Engineer: A phenylalanine sits where a helix meets an asparagine-rich loop in this target, a bAvd-like domain-containing protein from Desulfobacterales. Our binder is a nanobody, numbered sequentially along its chain.

Target: MAKYEHLPIYKKAFELNVYFETIVRGFSRYHKYSLGTELRTSARDAVQLIIRANNTRDKNPILLELREHLEKIKLTIRLCKEVKAFNNFNSFQVAFNLVSDISRQNEGWLKSLRLKKQ

Starting nanobody: QVQLVESGGGLAQAGGSLRLSCAASGRTSNIVTIAWFRQPPGKEREFVAAGLWRGDSTYYADSVKGRFTISRDNAKNTVYLQMNSLKPEDTAVYYCAAEALNPDDPDRLDDYWGQGTQVTVSS

Predicted starting complex, target first:
């Protein structure tokens, strides 16, 4: 059993993946294969970064990469709202809160690594 | 194809509690998210809380964080909004809403809304 599957940040990132796979089905054809693909692929990449961080002794560089990646996902989510790729009453809110929660957990993980070095 | 029925609204005093219920029926397996919105008097409808239908994630507007809790009873296809520490500014019509996959077009999500339930909080 892989230990990363018990991490709260992994669980939240997996939920993000499931959510994006589901809501991108509702995108118009124009957005589905552009912004929709970007959402889905970037969510997958976030899970892979979390797995890599769990499996690596020096986690800081990977978690800093994840931080930057999550900011890119947030930008893509805001673009989806702006161009009305989200067709439903709360997709933007749910998507943004999911990513923001992952970001908060990533920052907590980075902080814990600094405190252990002190 | 999804029907939502709210209940549990009413009158409360400031500092009090209410629990709203939203019973979902029909093609509930197609639901992706379920959420609570509210419309205060003279204002536009605003987001309150949401949860994934399949998953543990929940989300709250800043104005209700720490006071409201969304939960779900999967056996009853029912979502709850526990509202604690109520304030007069929580006065609104509360709506249950769902995003669900369209059964005839797998590339569409449809929005479903309940009828709304009035919550009034007096000081």

Analyst: That is target F89, which the binder surrounds with A35, F37, A97, E99 and D111. All structures and binding outcomes here are inferred by computation, not observed.

Engineer: What does E99D in CDR3 do? Binder E99 hydrogen-bonds to target Y19 and S91 and lies against N88 and F89.

Analyst: It is computed to be unfavorable, and the candidate has no reliable placement on the target. Aspartate keeps the charge but is a carbon shorter, so it may not reach the same partners.

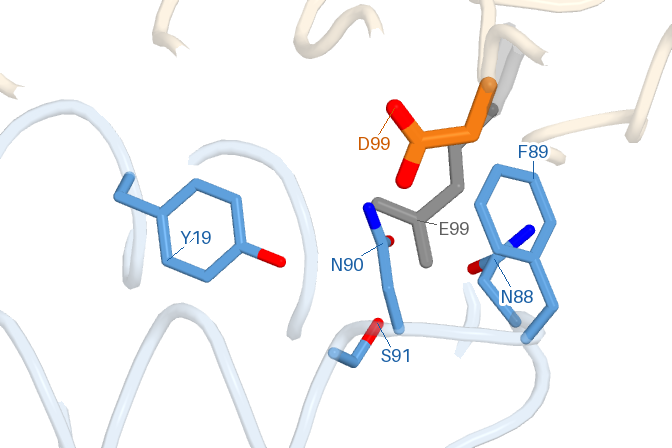
E99D near target Y19, N88, F89 and S91, with the old side chain gray, the new one orange and target residues blue. Here and below, any dashes link polar atoms that lie close in one sampled model; only those that persist from model to model count as bonds in the text.

Engineer: And D111E, also in CDR3? Binder D111 hydrogen-bonds to target N88 and the backbone of F89.

Analyst: This is also computed to be unfavorable, with an uncertain binding position. Backbone hydrogen bonds need precise geometry, and the extra carbon may push the carboxylate out of place.

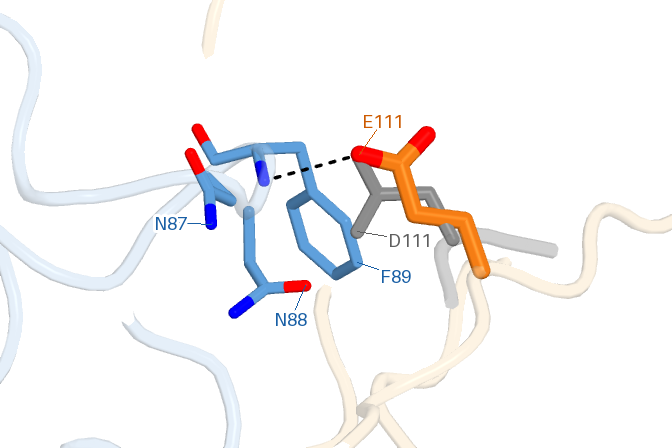
D111E beside target N87, N88 and F89.

Engineer: How about L52R/A98Y? Binder L52, in CDR2, rests on target E15 and Y19, while A98 in CDR3 only grazes F89.

Analyst: The pair is computed to be unfavorable and gives no dependable structure. Arginine might have paired with E15, but nothing shows that it does, and neither mutation can be blamed separately.

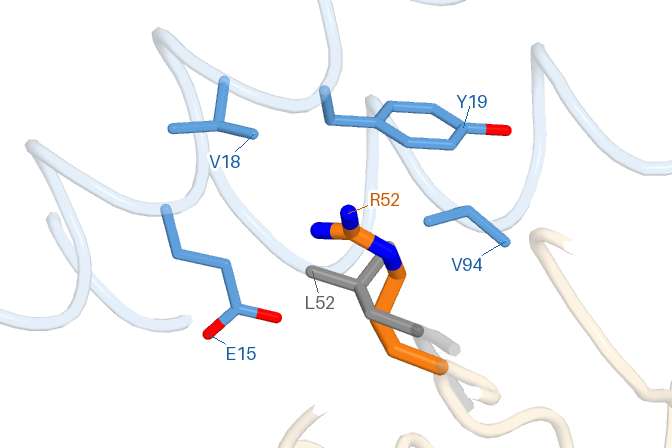
L52R near target E15, Y19 and V94.

Engineer: What about L52N alone, at that same contact with target E15 and Y19?

Analyst: Asparagine is computed to be unfavorable, and the complex is again poorly defined. A polar amide probably cannot replace leucine's hydrophobic surface against the tyrosine ring.

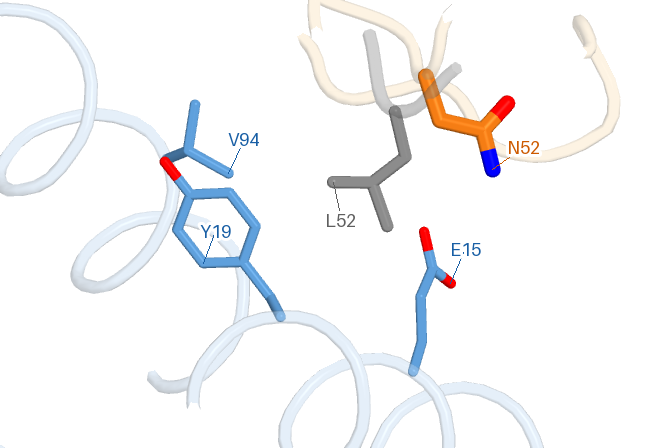
L52N near target E15, Y19 and V94.

Engineer: What happens with A35T? That binder alanine, in CDR1, sits against target F89.

Analyst: It is computed to be favorable and enters the parent sequence. T35 only brushes target N90 and V94, but the surroundings adjust. Binder F37 gains target Q93, F47 moves from Q93 to N97, and D62 forms a salt bridge with R104. Binder L52 loses Y19, and D56 loses its backbone bond to E15. The benefit may come from this reseating of the framework.

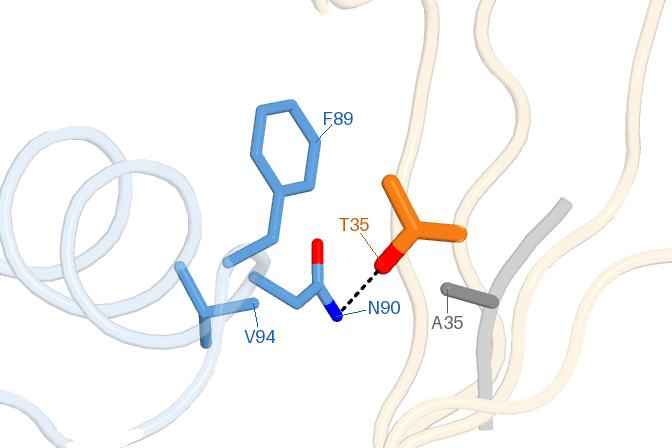
A35T beside target F89, N90 and V94.

Engineer: And Y59D/P106Y? Binder Y59, in CDR2, now lies against target K12, L98 and D101, and the backbone of P106 in CDR3 hydrogen-bonds to R25.

Analyst: Together they are computed to be unfavorable. Y106 keeps the backbone bond. D59 hydrogen-bonds to target N97 and pairs with R104, but binder D62 loses its own bridge to R104. Trading one salt bridge for another while uncovering L98 may be the cost, though P106Y could contribute.

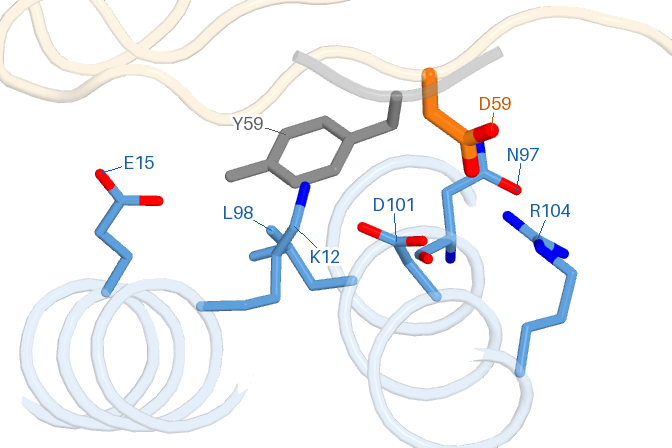
Y59D among target K12, N97, L98, D101 and R104.

Engineer: How does L52Q/D111E fare? Binder L52 now touches target E15, and D111 bonds to N88 and the backbone of F89 and N90.

Analyst: That candidate is computed to be strongly unfavorable, with no trustworthy arrangement. D111E already hurt alone, and glutamine may share asparagine's polarity problem, but their shares are unknown.

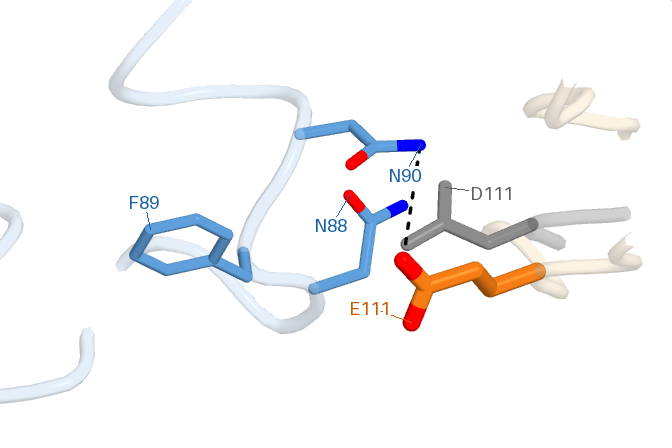
D111E beside target N88, F89 and N90.

Engineer: What about Y59L, replacing the binder tyrosine that lies on target K12, L98 and D101?

Analyst: Leucine is computed to be strongly favorable and joins T35 in the parent sequence. L59 nestles against target N97, L98 and D101. Binder S57 picks up K12, while P106 loses its bond to R25. A compact, branched side chain probably fits this helix face better than the ring does in this setting.

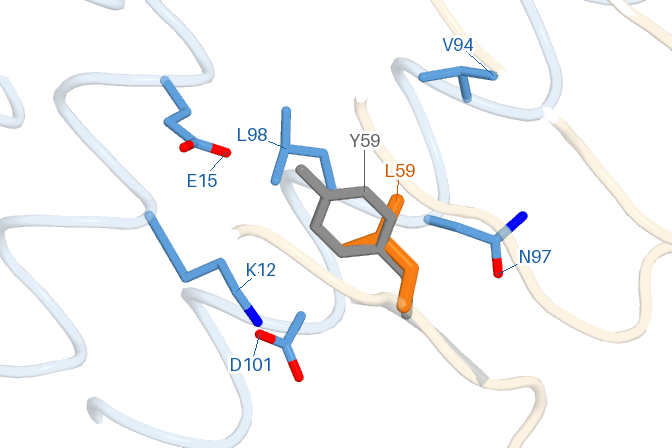
Y59L among target K12, N97, L98 and D101.

Engineer: And R54S in CDR2? That binder arginine has no persistent contact with the target.

Analyst: The effect is computed to be neutral, so R54 stays. Serine makes no lasting contact either, as expected for a position outside the interface.

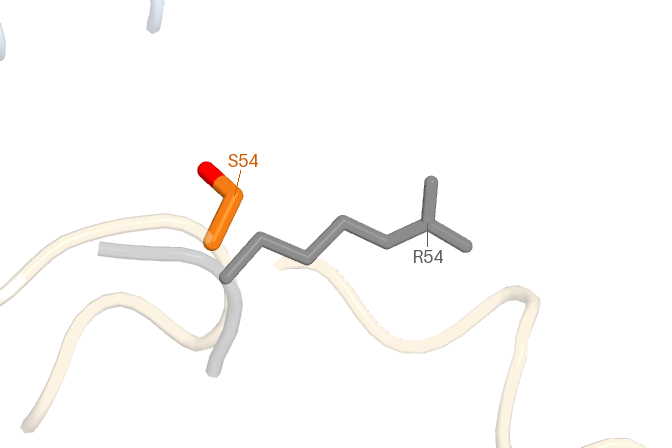
R54S, with no target residue close enough to be drawn.

Engineer: What does D111T do? The binder aspartate now hydrogen-bonds to target N88 and N90 and to the backbone of F89 and N90.

Analyst: It is computed to be strongly unfavorable, leaving no credible binding position. A hydroxyl presumably cannot stand in for a carboxylate that accepts bonds from several directions. Together with D111E, this suggests that both charge and length matter.

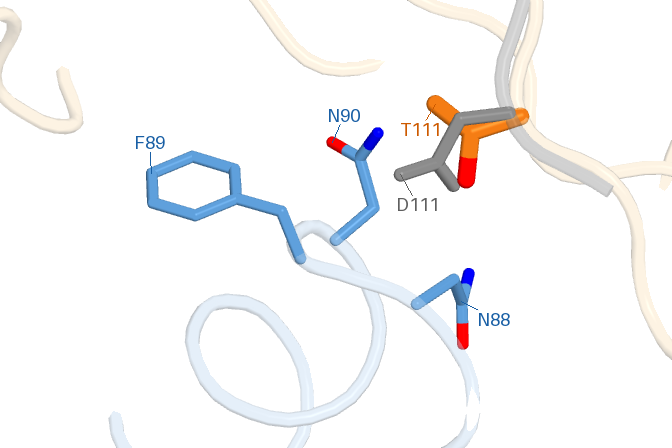
D111T laid onto the earlier design's pose, beside target N88, F89 and N90.

Engineer: How about L59Y/E99V? Binder L59 rests on target N97, L98 and D101, and E99 hydrogen-bonds to Y19, N88 and S91.

Analyst: The combination is computed to be about neutral and is not kept. The binder shifts. V99 lies against target N88 and F89, T35 reaches F89, and Y59 bonds to the backbone of L98, while framework F37 and F47 lose contacts. Given the earlier gain from leucine, the contacts don't readily explain this. New hydrophobic packing may compensate, but valine is not tested alone.

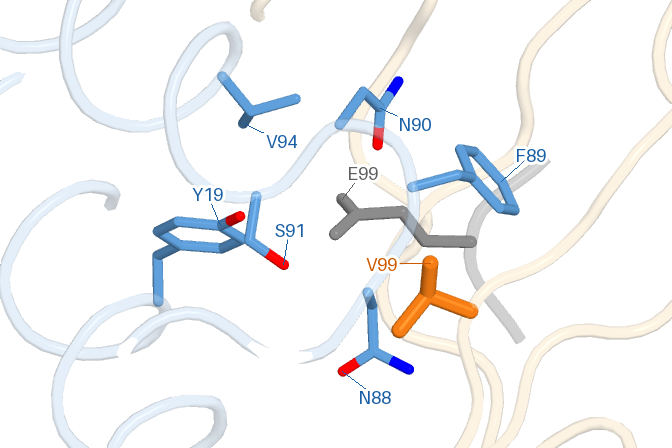
E99V near target Y19, N88, F89 and S91.

Engineer: And E99N, starting from those same bonds to target Y19, N88 and S91?

Analyst: This mutation is computed to be unfavorable. N99 keeps the bonds to Y19 and N88 but loses S91, and binder D111 loses its side-chain bonds to N88 and N90. New contacts from binder T35 and L109 apparently do not make up for that. Like aspartate, asparagine may be too short for glutamate's polar role.

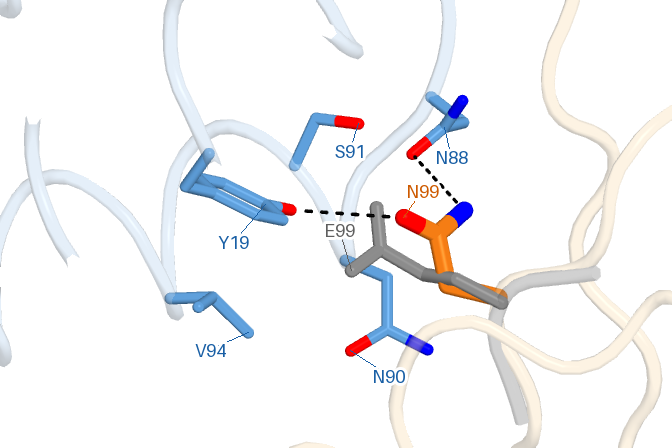
E99N near target Y19, N88, N90 and S91.

Engineer: What about S29F/L52F? Binder S29, in CDR1, makes no regular target contact, and L52 touches E15.

Analyst: The pair is computed to be favorable, and both enter the parent sequence. F29 stays clear of the target, while F52 spreads across E15, Y19, V94 and L98. The ring plausibly fills a hydrophobic patch between helices, which fits the poor showing of polar residues here. Still, neither mutation is isolated, so the credit belongs to the pair.

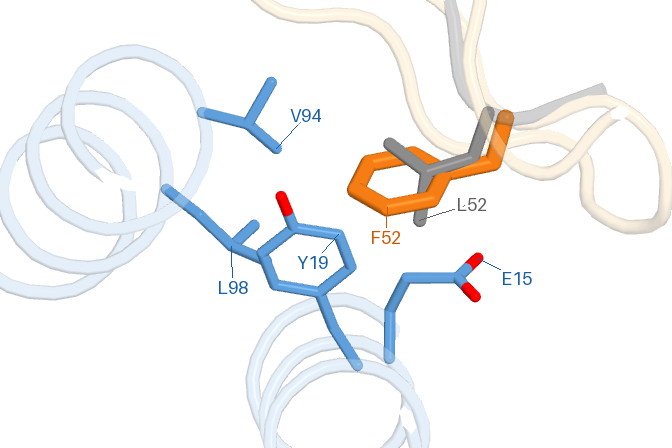
L52F among target E15, Y19, V94 and L98.

Engineer: And V32I in CDR1? The binder valine leans on target Y19.

Analyst: It is computed to make little difference, so valine remains. Isoleucine touches the same ring, and its extra carbon finds no new partner.

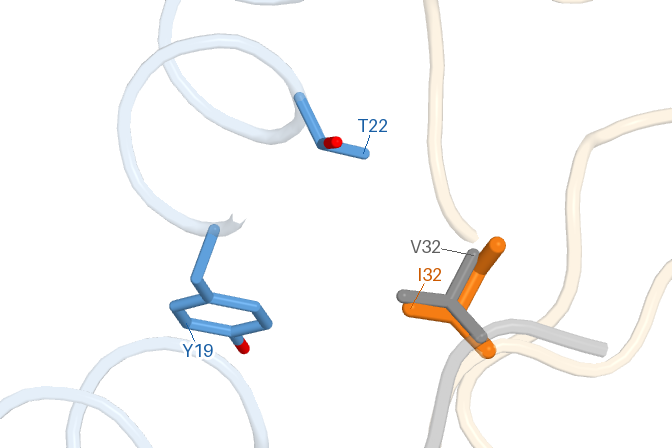
V32I beside target Y19 and T22.

Engineer: What does L59T do to the binder's contact with target N97, L98 and D101?

Analyst: Threonine is computed to be roughly neutral, and leucine stays. T59 still lies against N97 and L98, adding hydrogen bonds to D101 and the N97 backbone, while binder F52 loses V94. The polar gains may offset reduced hydrophobic packing.

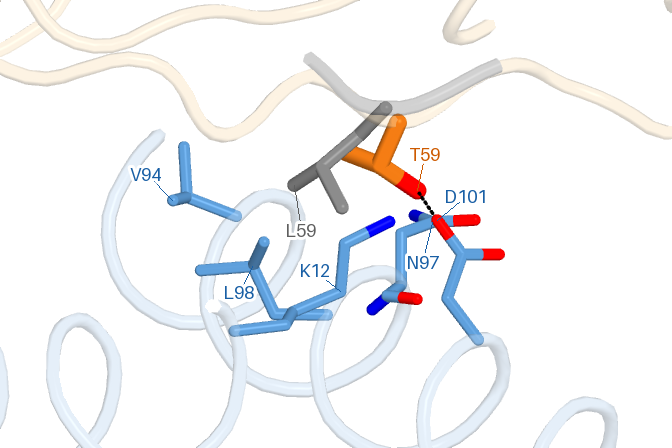
L59T among target N97, L98 and D101.

Engineer: Which design comes out best overall?

Analyst: The one carrying S29F/A35T/L52F/Y59L. Its interface is confidently modelled, and it is predicted to be much better than the start.

Final nanobody: QVQLVESGGGLAQAGGSLRLSCAASGRTFNIVTITWFRQPPGKEREFVAAGFWRGDSTLYADSVKGRFTISRDNAKNTVYLQMNSLKPEDTAVYYCAAEALNPDDPDRLDDYWGQGTQVTVSS

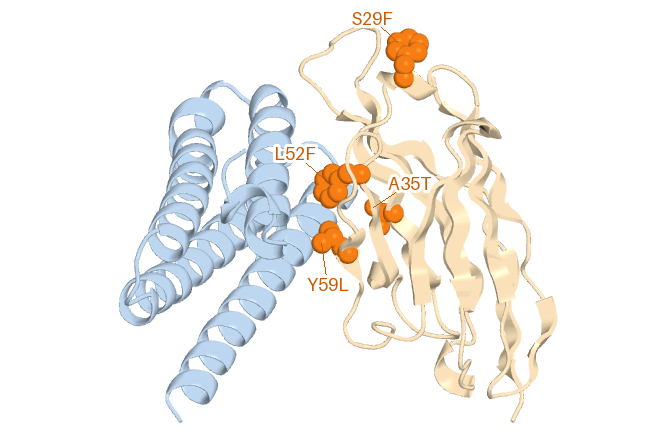
The whole final complex, with the target pale blue, the binder pale orange and side chains that differ from the start as orange spheres.

Engineer: So what does this target want from a binder?

Analyst: The predictions favor aspartate at binder position 111, bonded to target N88, N90 and the backbone around F89. At 99 they favor glutamate, reaching Y19, N88 and S91, over shorter polar residues, although valine is tolerated alongside Y59 in a shifted pose.

On the helices, they favor a hydrophobic residue at binder 52, with phenylalanine covering target Y19, V94 and L98 in the best design. Position 59 suits compact leucine or threonine against N97, L98 and D101, and 32 takes valine or isoleucine against Y19. Threonine at 35 appears to help seat the framework, where F37 and W113 cover target F89 and D62 pairs with R104.

They argue against lengthening or neutralizing D111, putting polar residues at 52, or counting on a new salt bridge that displaces an existing one.